Refining a minibinder against a Microbacterium sigma factor

The target is an RNA polymerase sigma factor from an unclassified Microbacterium, possibly just one domain of it. Sigma factors direct bacterial RNA polymerase to promoters.

Target sequence: MNDFPAPTDADRLLRTAHDRYSGMLRGFVISLPYDAALADDVVQETLLRAWQNPEILTRPEPVIRAWLCRVARNLVTDDLRSARRRREVVVEALPEGAHDDDTDRLFERWVIAEALSTLPADHQAVISGAYHGGKSVAQLADDFGIPAGTVKSRLHYGMRALRLALQERGVVS

The starting 68-residue binder: SSKAKIFLIGLLLDVFAAYAESDDDENEEATETLQKVADLYDAGNFEKIDDPATVSEAFEALEALLDA

The predicted pose of the binder on its target:
Amino acid sequence: MNDFPAPTDADRLLRTAHDRYSGMLRGFVISLPYDAALADDVVQETLLRAWQNPEILTRPEPVIRAWLCRVARNLVTDDLRSARRRREVVVEALPEGAHDDDTDRLFERWVIAEALSTLPADHQAVISGAYHGGKSVAQLADDFGIPAGTVKSRLHYGMRALRLALQERGVVS
Amino acid sequence: SSKAKIFLIGLLLDVFAAYAESDDDENEEATETLQKVADLYDAGNFEKIDDPATVSEAFEALEALLDA
Repeated sequence: MNDFPAPTDADRLLRTAHDRYSGMLRGFVISLPYDAALADDVVQETLLRAWQNPEILTRPEPVIRAWLCRVARNLVTDDLRSARRRREVVVEALPEGAHDDDTDRLFERWVIAEALSTLPADHQAVISGAYHGGKSVAQLADDFGIPAGTVKSRLHYGMRALRLALQERGVVS
Repeated sequence: SSKAKIFLIGLLLDVFAAYAESDDDENEEATETLQKVADLYDAGNFEKIDDPATVSEAFEALEALLDA
């Protein structure tokens, strides 16, 4: 006995997914260190990736939401690299504000990025892999050629150090 | 009450998701705490996430999970 809609209703599932998740996805993407003007593009591309993998849309909602957010974050990470290469500014920083007063978002991104930069490189690598890459402990262990326990240890001490660095900068209590 | 806290919770939840896929079942209380925060985040209930107590609870739960 099937517990999900008929298999031929993939189009209805995709329309429902767009209506149900677009707002959540837009809120999630806007919360990232990213250009808010591009958020709708990321949301649409994320939902297109779901059309390419419609089986995900038959899973429980927490699984669907986690998958969609991971796809969206990966798209943002990739776009930031491409957008940097495409811009005319050749400096390492992003001195933007000429036509958009989104300084609050840029400041928040800079503070957290600076805190992360104070961590040892191997701790930064596993945190970045989990956050930017959406990778599991097992995938990180394979990528770095280290035991899963070492990945967990690096995440543990890295997150503690990040918490302290953010406390020192007044971001968290 | 800042976008930094919402961004930070998203980062914590991504680390939690990376850990949860390893099938370690050692701390049900911490896992339940992080799943509640994930539900709020996924639902877009950022007003509750912006609460400093929620940020502190999420950090503590994640640190407890990772301390294996």

The site is largely helical, with a hydrophobic surface (target Ile112, Tyr131, Leu155, Met159 and Leu166) bordered by Lys152, His156, Arg160 and Arg163. The binder meets it mainly through helices 1 and 4. All structures and outcomes here come from a model, and none has been checked by experiment.

Each step mutates the baseline, the best design so far, and is compared with it. Mutated residues belong to the binder, and the partners they contact belong to the target.

Step 1 changes Lys3 to Glu, Ala18 to Ile and Leu66 to Met. In helix 1, Lys3 has no lasting partner, while Ala18 rests on Ser136 and forms a backbone hydrogen bond with Val137. Leu66, in helix 4, lies against Leu155 and His156. The set is predicted to be harmful. The binder shifts and Glu3 pairs with Arg59, but Ile18 loses the backbone bond and Met66 leaves Leu155. Either loss could be responsible.

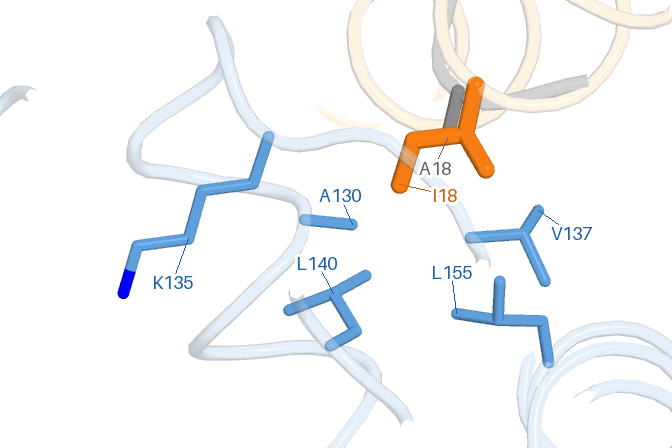
Ala18 to Ile near target Ala130 and Val137, with the old binder laid onto the new pose, the old side chain gray, the new one orange and target residues blue. Dashes in these pictures mark polar contacts in a single prediction; the text goes by what most predictions agree on, which may be fewer bonds.

Step 2 changes Glu63 to Trp in helix 4. The glutamate forms a salt bridge with Arg163, touches Arg160 and hydrogen-bonds through its backbone to His156. This mutation is predicted to weaken binding. Trp63 lies against Met159 and Arg160, but that packing apparently cannot replace the polar contacts.

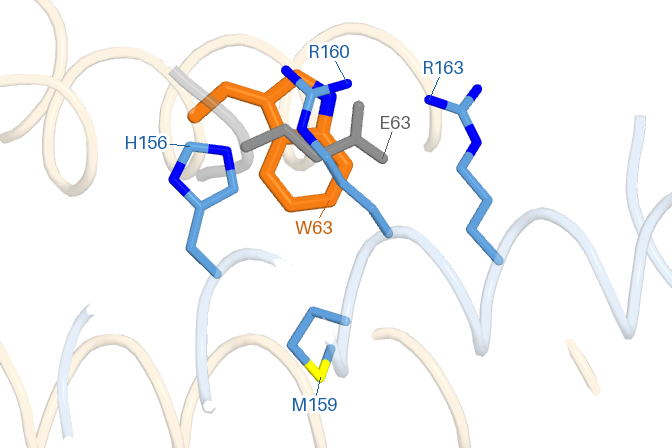
Glu63 to Trp, with target His156, Met159, Arg160 and Arg163.

Step 3 combines Ala18 to Arg, Pro52 to Gly and Asp67 to Glu. Ala18 sits at Ser136 and Val137, Pro52 in helix 4 grazes Ser173, and Asp67, just past that helix, touches His156. The design is much less likely to bind, by the model, which finds no reliable placement for it. Arginine may crowd position 18, or glycine may loosen the helix.

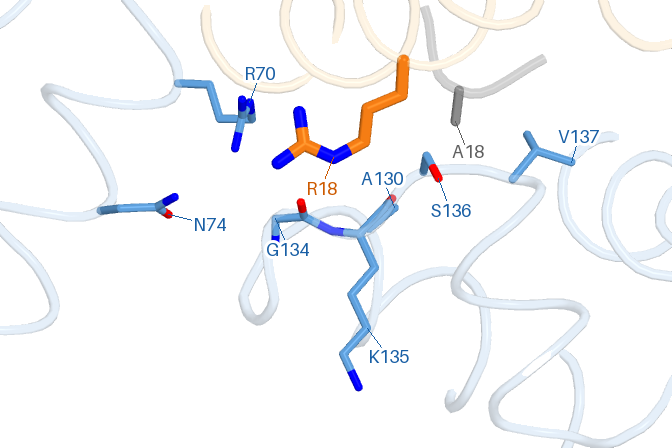
Ala18 to Arg, with target Arg70, Ser136 and Val137.

Step 4 changes Phe7 to Gly, Leu8 to Tyr and Phe46 to Ser. In helix 1, Phe7 contacts Pro33, Ile112 and Tyr131, and Leu8 contacts Leu166; Phe46 in helix 3 touches Gly27. The combination is predicted to be very harmful. No dependable pose emerges, perhaps because so much hydrophobic packing changes at once.

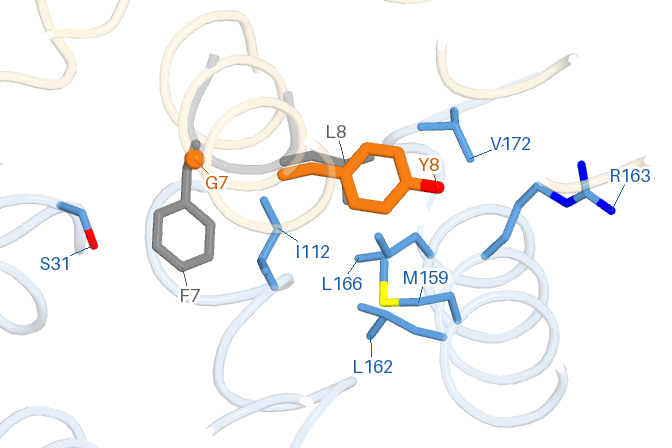
Leu8 to Tyr and Phe7 to Gly, with target Ile112, Met159 and Leu166.

Step 5 changes Ala4, which touches Glu108 from helix 1, to Lys. The mutation is predicted to be harmless but no better, so it is not kept. Lys4 still touches Glu108 without forming a salt bridge, which may explain why the opposite charge earns nothing.

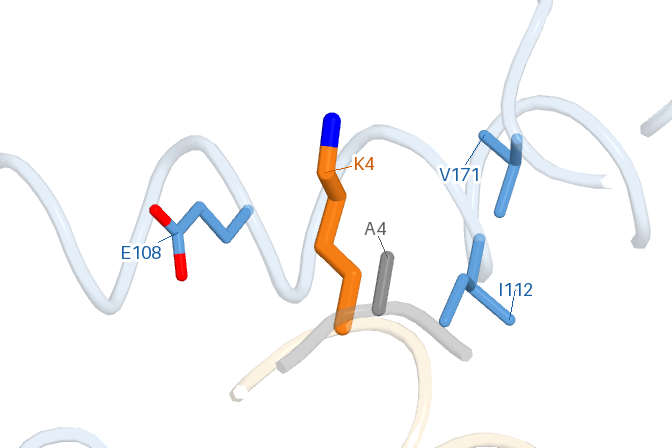
Ala4 to Lys, with target Glu108, Ile112 and Val171.

Step 6 changes Leu11 to Phe, Glu21 to Asp and Glu63 to Asp. Leu11 in helix 1 lies on Tyr131 and Met159, Glu21 in a loop touches Ser136, and Glu63 pairs with Arg163. Together they are predicted to weaken binding greatly. Phe11 reaches Leu116, Ile127 and Leu162 but leaves Met159. Asp21 only brushes Ser136, and Asp63 switches to Arg160. The ring may be too bulky or the acids too short.

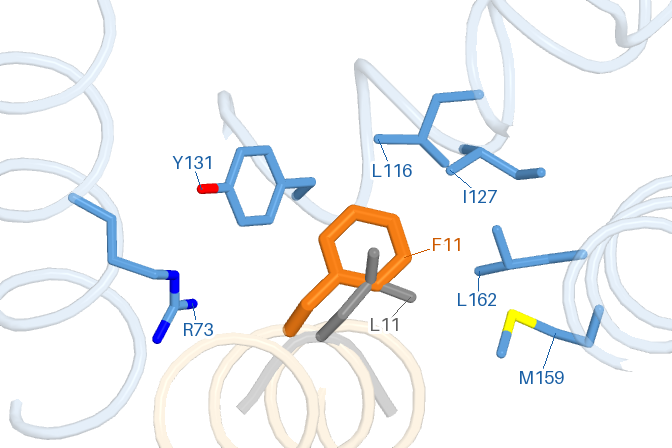
Leu11 to Phe, with target Leu116, Ile127, Tyr131, Met159 and Leu162.

Step 7 brings Asp42 to Asn, Ser56 to Asn and Leu66 to Phe. Asp42 in helix 2 touches Arg65, Ser56 in helix 4 skims Arg163, and Leu66 contacts Leu155 and His156. By the model, binding is about as likely as before, and the baseline stands. Asn42 hydrogen-bonds to Glu61 and Asn56 to Arg163, while Phe66 keeps leucine's partners. Binder Glu63 trades Arg163 for Arg160, so gains and losses may cancel.

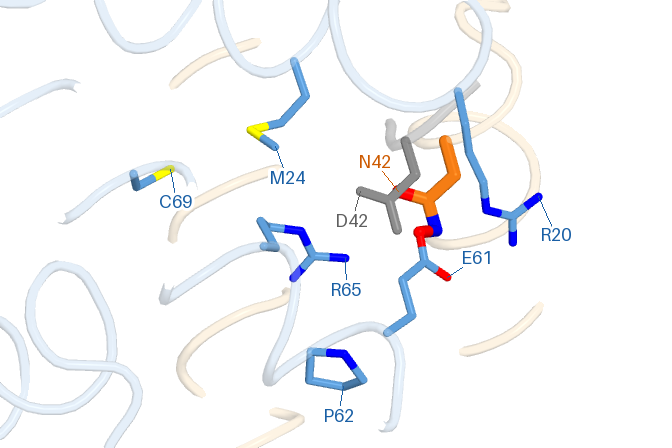
Asp42 to Asn, with target Glu61 and Arg65.

Step 8 changes Ala18 to Gln, Ser56 to Trp and Phe59 to Asp. Ala18 adjoins Ser136 and Val137, while Ser56 grazes Arg163 and Phe59, also in helix 4, presses against it. The predicted effect is very harmful, and the model cannot place the binder with confidence. Crowding at 18 or 56, or losing the ring at 59, could each contribute.

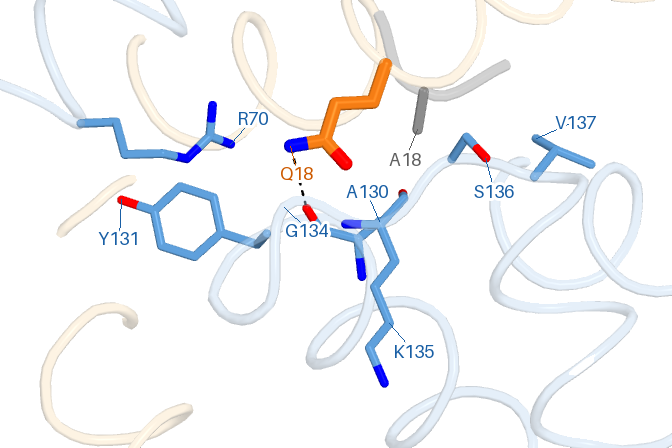
Ala18 to Gln, with target Ala130, Ser136 and Val137.

Step 9 changes Asp24 to Gln, Phe59 to Trp and Leu66 to Asp. Asp24 pairs with Lys152 from a loop, Phe59 lies on Arg163, and Leu66 on Leu155 and His156. This design is far less likely to bind, by the model. Trp59 adds Met159, but Gln24 loses the salt bridge and Asp66 leaves Leu155 for Lys152. A charge at the hydrophobic position 66 is one plausible cost.

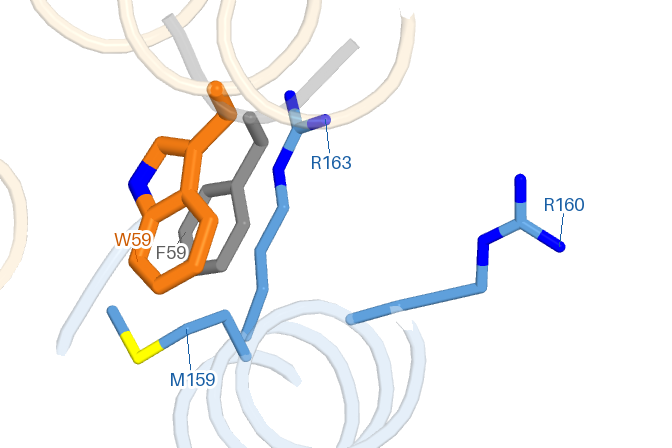
Phe59 to Trp, with target Met159, Arg160 and Arg163.

Step 10 combines Ser2 to Gly, Leu8 to Phe and Asp67 to Gln. Ser2 has no regular partner, Leu8 touches Leu166, and Asp67 touches His156. The set is predicted to be harmless, without a gain, and is dropped. Gln67 keeps His156, and Phe8 spreads onto Met159, Leu162 and Val172. Binder Glu60 and Glu63 lose their bridges to Arg163, possibly offsetting that packing.

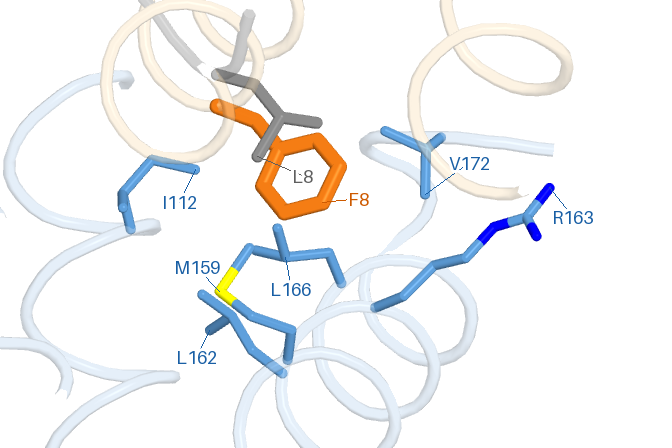
Leu8 to Phe, with target Met159, Leu162, Leu166 and Val172.

Step 11 changes Lys3 to Glu, Ser56 to Glu and Glu60 to Asp. Lys3 has no lasting contact, Ser56 skims Arg163, and Glu60 in helix 4 pairs with it. The trio is predicted to strengthen binding and becomes the baseline. The pose shifts, Glu3 pairs with Arg59, Glu56 sits lightly against Arg163 and Ser173, and Asp60 keeps the bridge. Added negative charge probably suits this basic surface, although Glu3 made the same pair in step 1 without an overall gain.

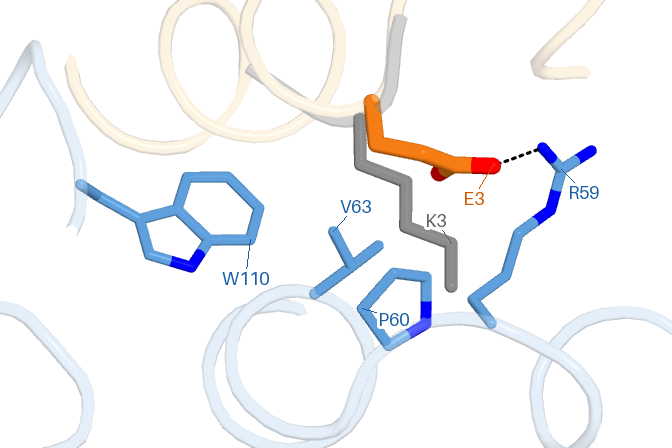
Lys3 to Glu near target Arg59 and Pro60, with the old binder laid onto the new pose.

Step 12 changes Glu56, beside Arg163 and Ser173, to Gln. The mutation is predicted to be harmful. Gln56 still brushes Arg163 but leaves Ser173. Since the two side chains are similar in size, the charge probably matters even without a close salt bridge.

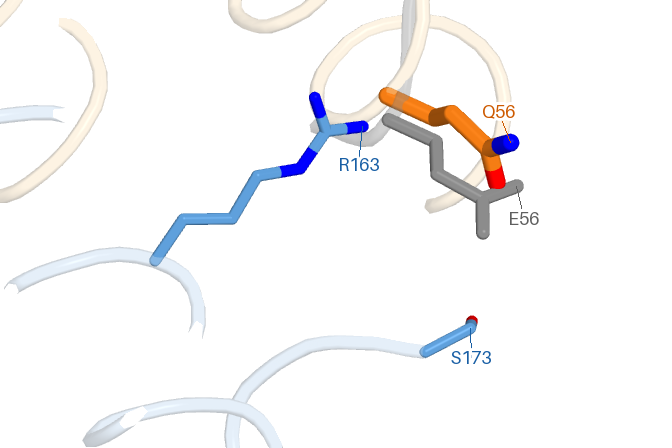
Glu56 to Gln, with target Arg163 and Ser173.

Step 13 changes Leu8, which rests on Leu166, to Glu. This is predicted to weaken binding severely, leaving no trustworthy pose. A carboxylate among hydrophobic side chains would likely shed water without finding a partner.

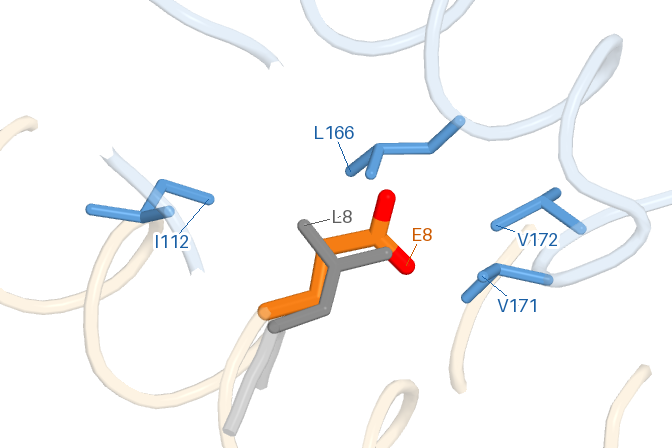
Leu8 to Glu, with target Ile112, Leu166, Val171 and Val172.

Step 14 changes Leu66, now touching Leu155, His156 and Met159, to Phe. The model makes this design less likely to bind. Phe66 keeps the same partners, but binder Val15 loses Leu155 and binder Phe59 loses Leu166. The ring may disturb nearby packing, though it was tolerated with other mutations on the earlier baseline in step 7.

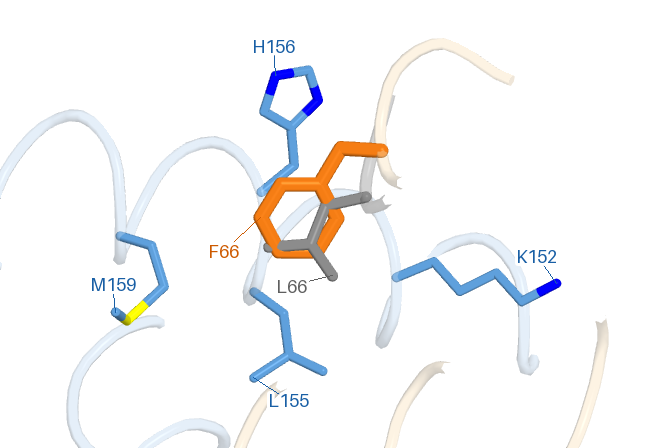
Leu66 to Phe, with target Lys152, Leu155, His156 and Met159.

Step 15 changes Phe7 to Glu. In this baseline the ring contacts Pro62, Ala66, Phe107, Trp110, Ile112 and Tyr131. The mutation is predicted to be helpful and is carried forward. Glu7 keeps only Ile112, so its own contacts do not explain the gain. Binder Leu11 now reaches Ile127 and Leu162, and binder Phe59 reaches Met159, suggesting that the helices settle better without the ring.

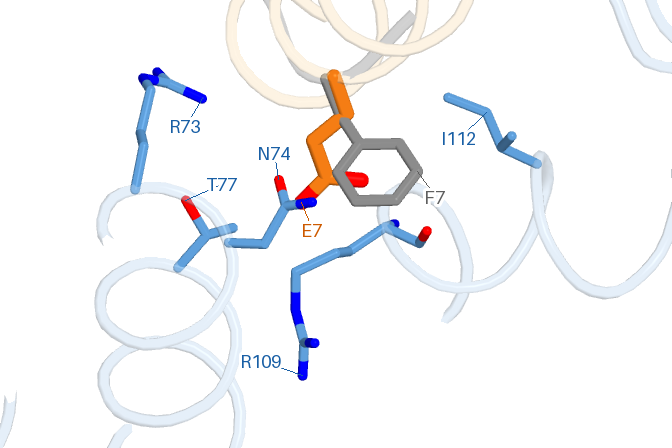
Phe7 to Glu near target Arg73, Arg109 and Ile112, with the old binder laid onto the new pose.

Step 16 changes Glu7 to Asp, Ile9 to Ala and Phe59 to Trp. Glu7 touches Ile112, Ile9 in helix 1 has no steady partner, and Phe59 lies on Met159, Arg163 and Val172. The set is predicted to weaken binding. Asp7 moves to Trp110, Ala9 remains without a partner, and Trp59 trades Val172 for Leu162 and Leu166. Binder Leu62 loses Met159, so the larger ring may displace its neighbor, but no mutation is isolated.

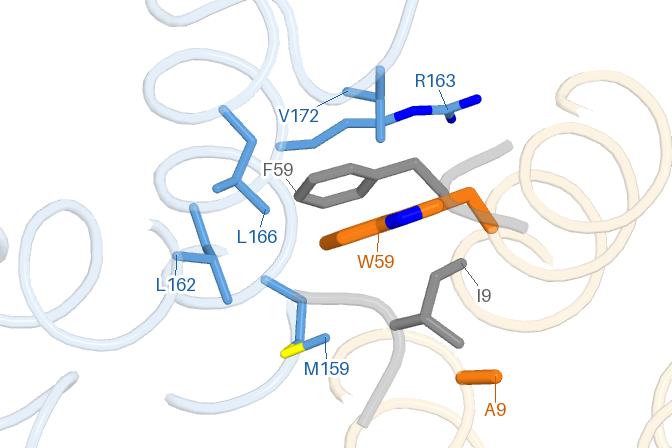
Phe59 to Trp and Ile9 to Ala, with target Met159, Leu162, Arg163 and Leu166.

The best design comes from step 15 and carries Lys3 to Glu, Phe7 to Glu, Ser56 to Glu and Glu60 to Asp. It has a confidently modelled interface and is predicted to bind much better than the start.

Final sequence: SSEAKIELIGLLLDVFAAYAESDDDENEEATETLQKVADLYDAGNFEKIDDPATVEEAFDALEALLDA

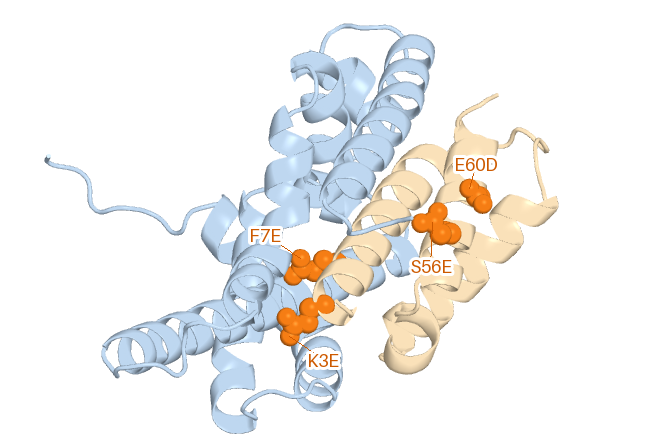
The whole final complex, with the target pale blue, the binder pale orange and side chains that differ from the start as orange spheres.

The predictions favor a hydrophobic center, with binder Leu11, Val15, Phe59, Leu62 and Leu66 gathered around target Met159, and binder Leu8 on target Leu166. Around it they favor acids: binder Glu56, Asp60 and Glu63 at target Arg163, and binder Asp14 and Asp42 at target Arg70. Binder position 7 does better with Glu than Phe. Binder Ala18, with its backbone bond to target Val137, is probably best kept small, although larger residues appeared only alongside other mutations.

The predictions disfavor an acid at binder position 8, removing the charge at 56 or 63, and, on the later baseline, Phe at 66. Larger rings at 11 and 59 add partners but appear only in designs predicted to bind less well, so extra contact alone is a poor guide on this target.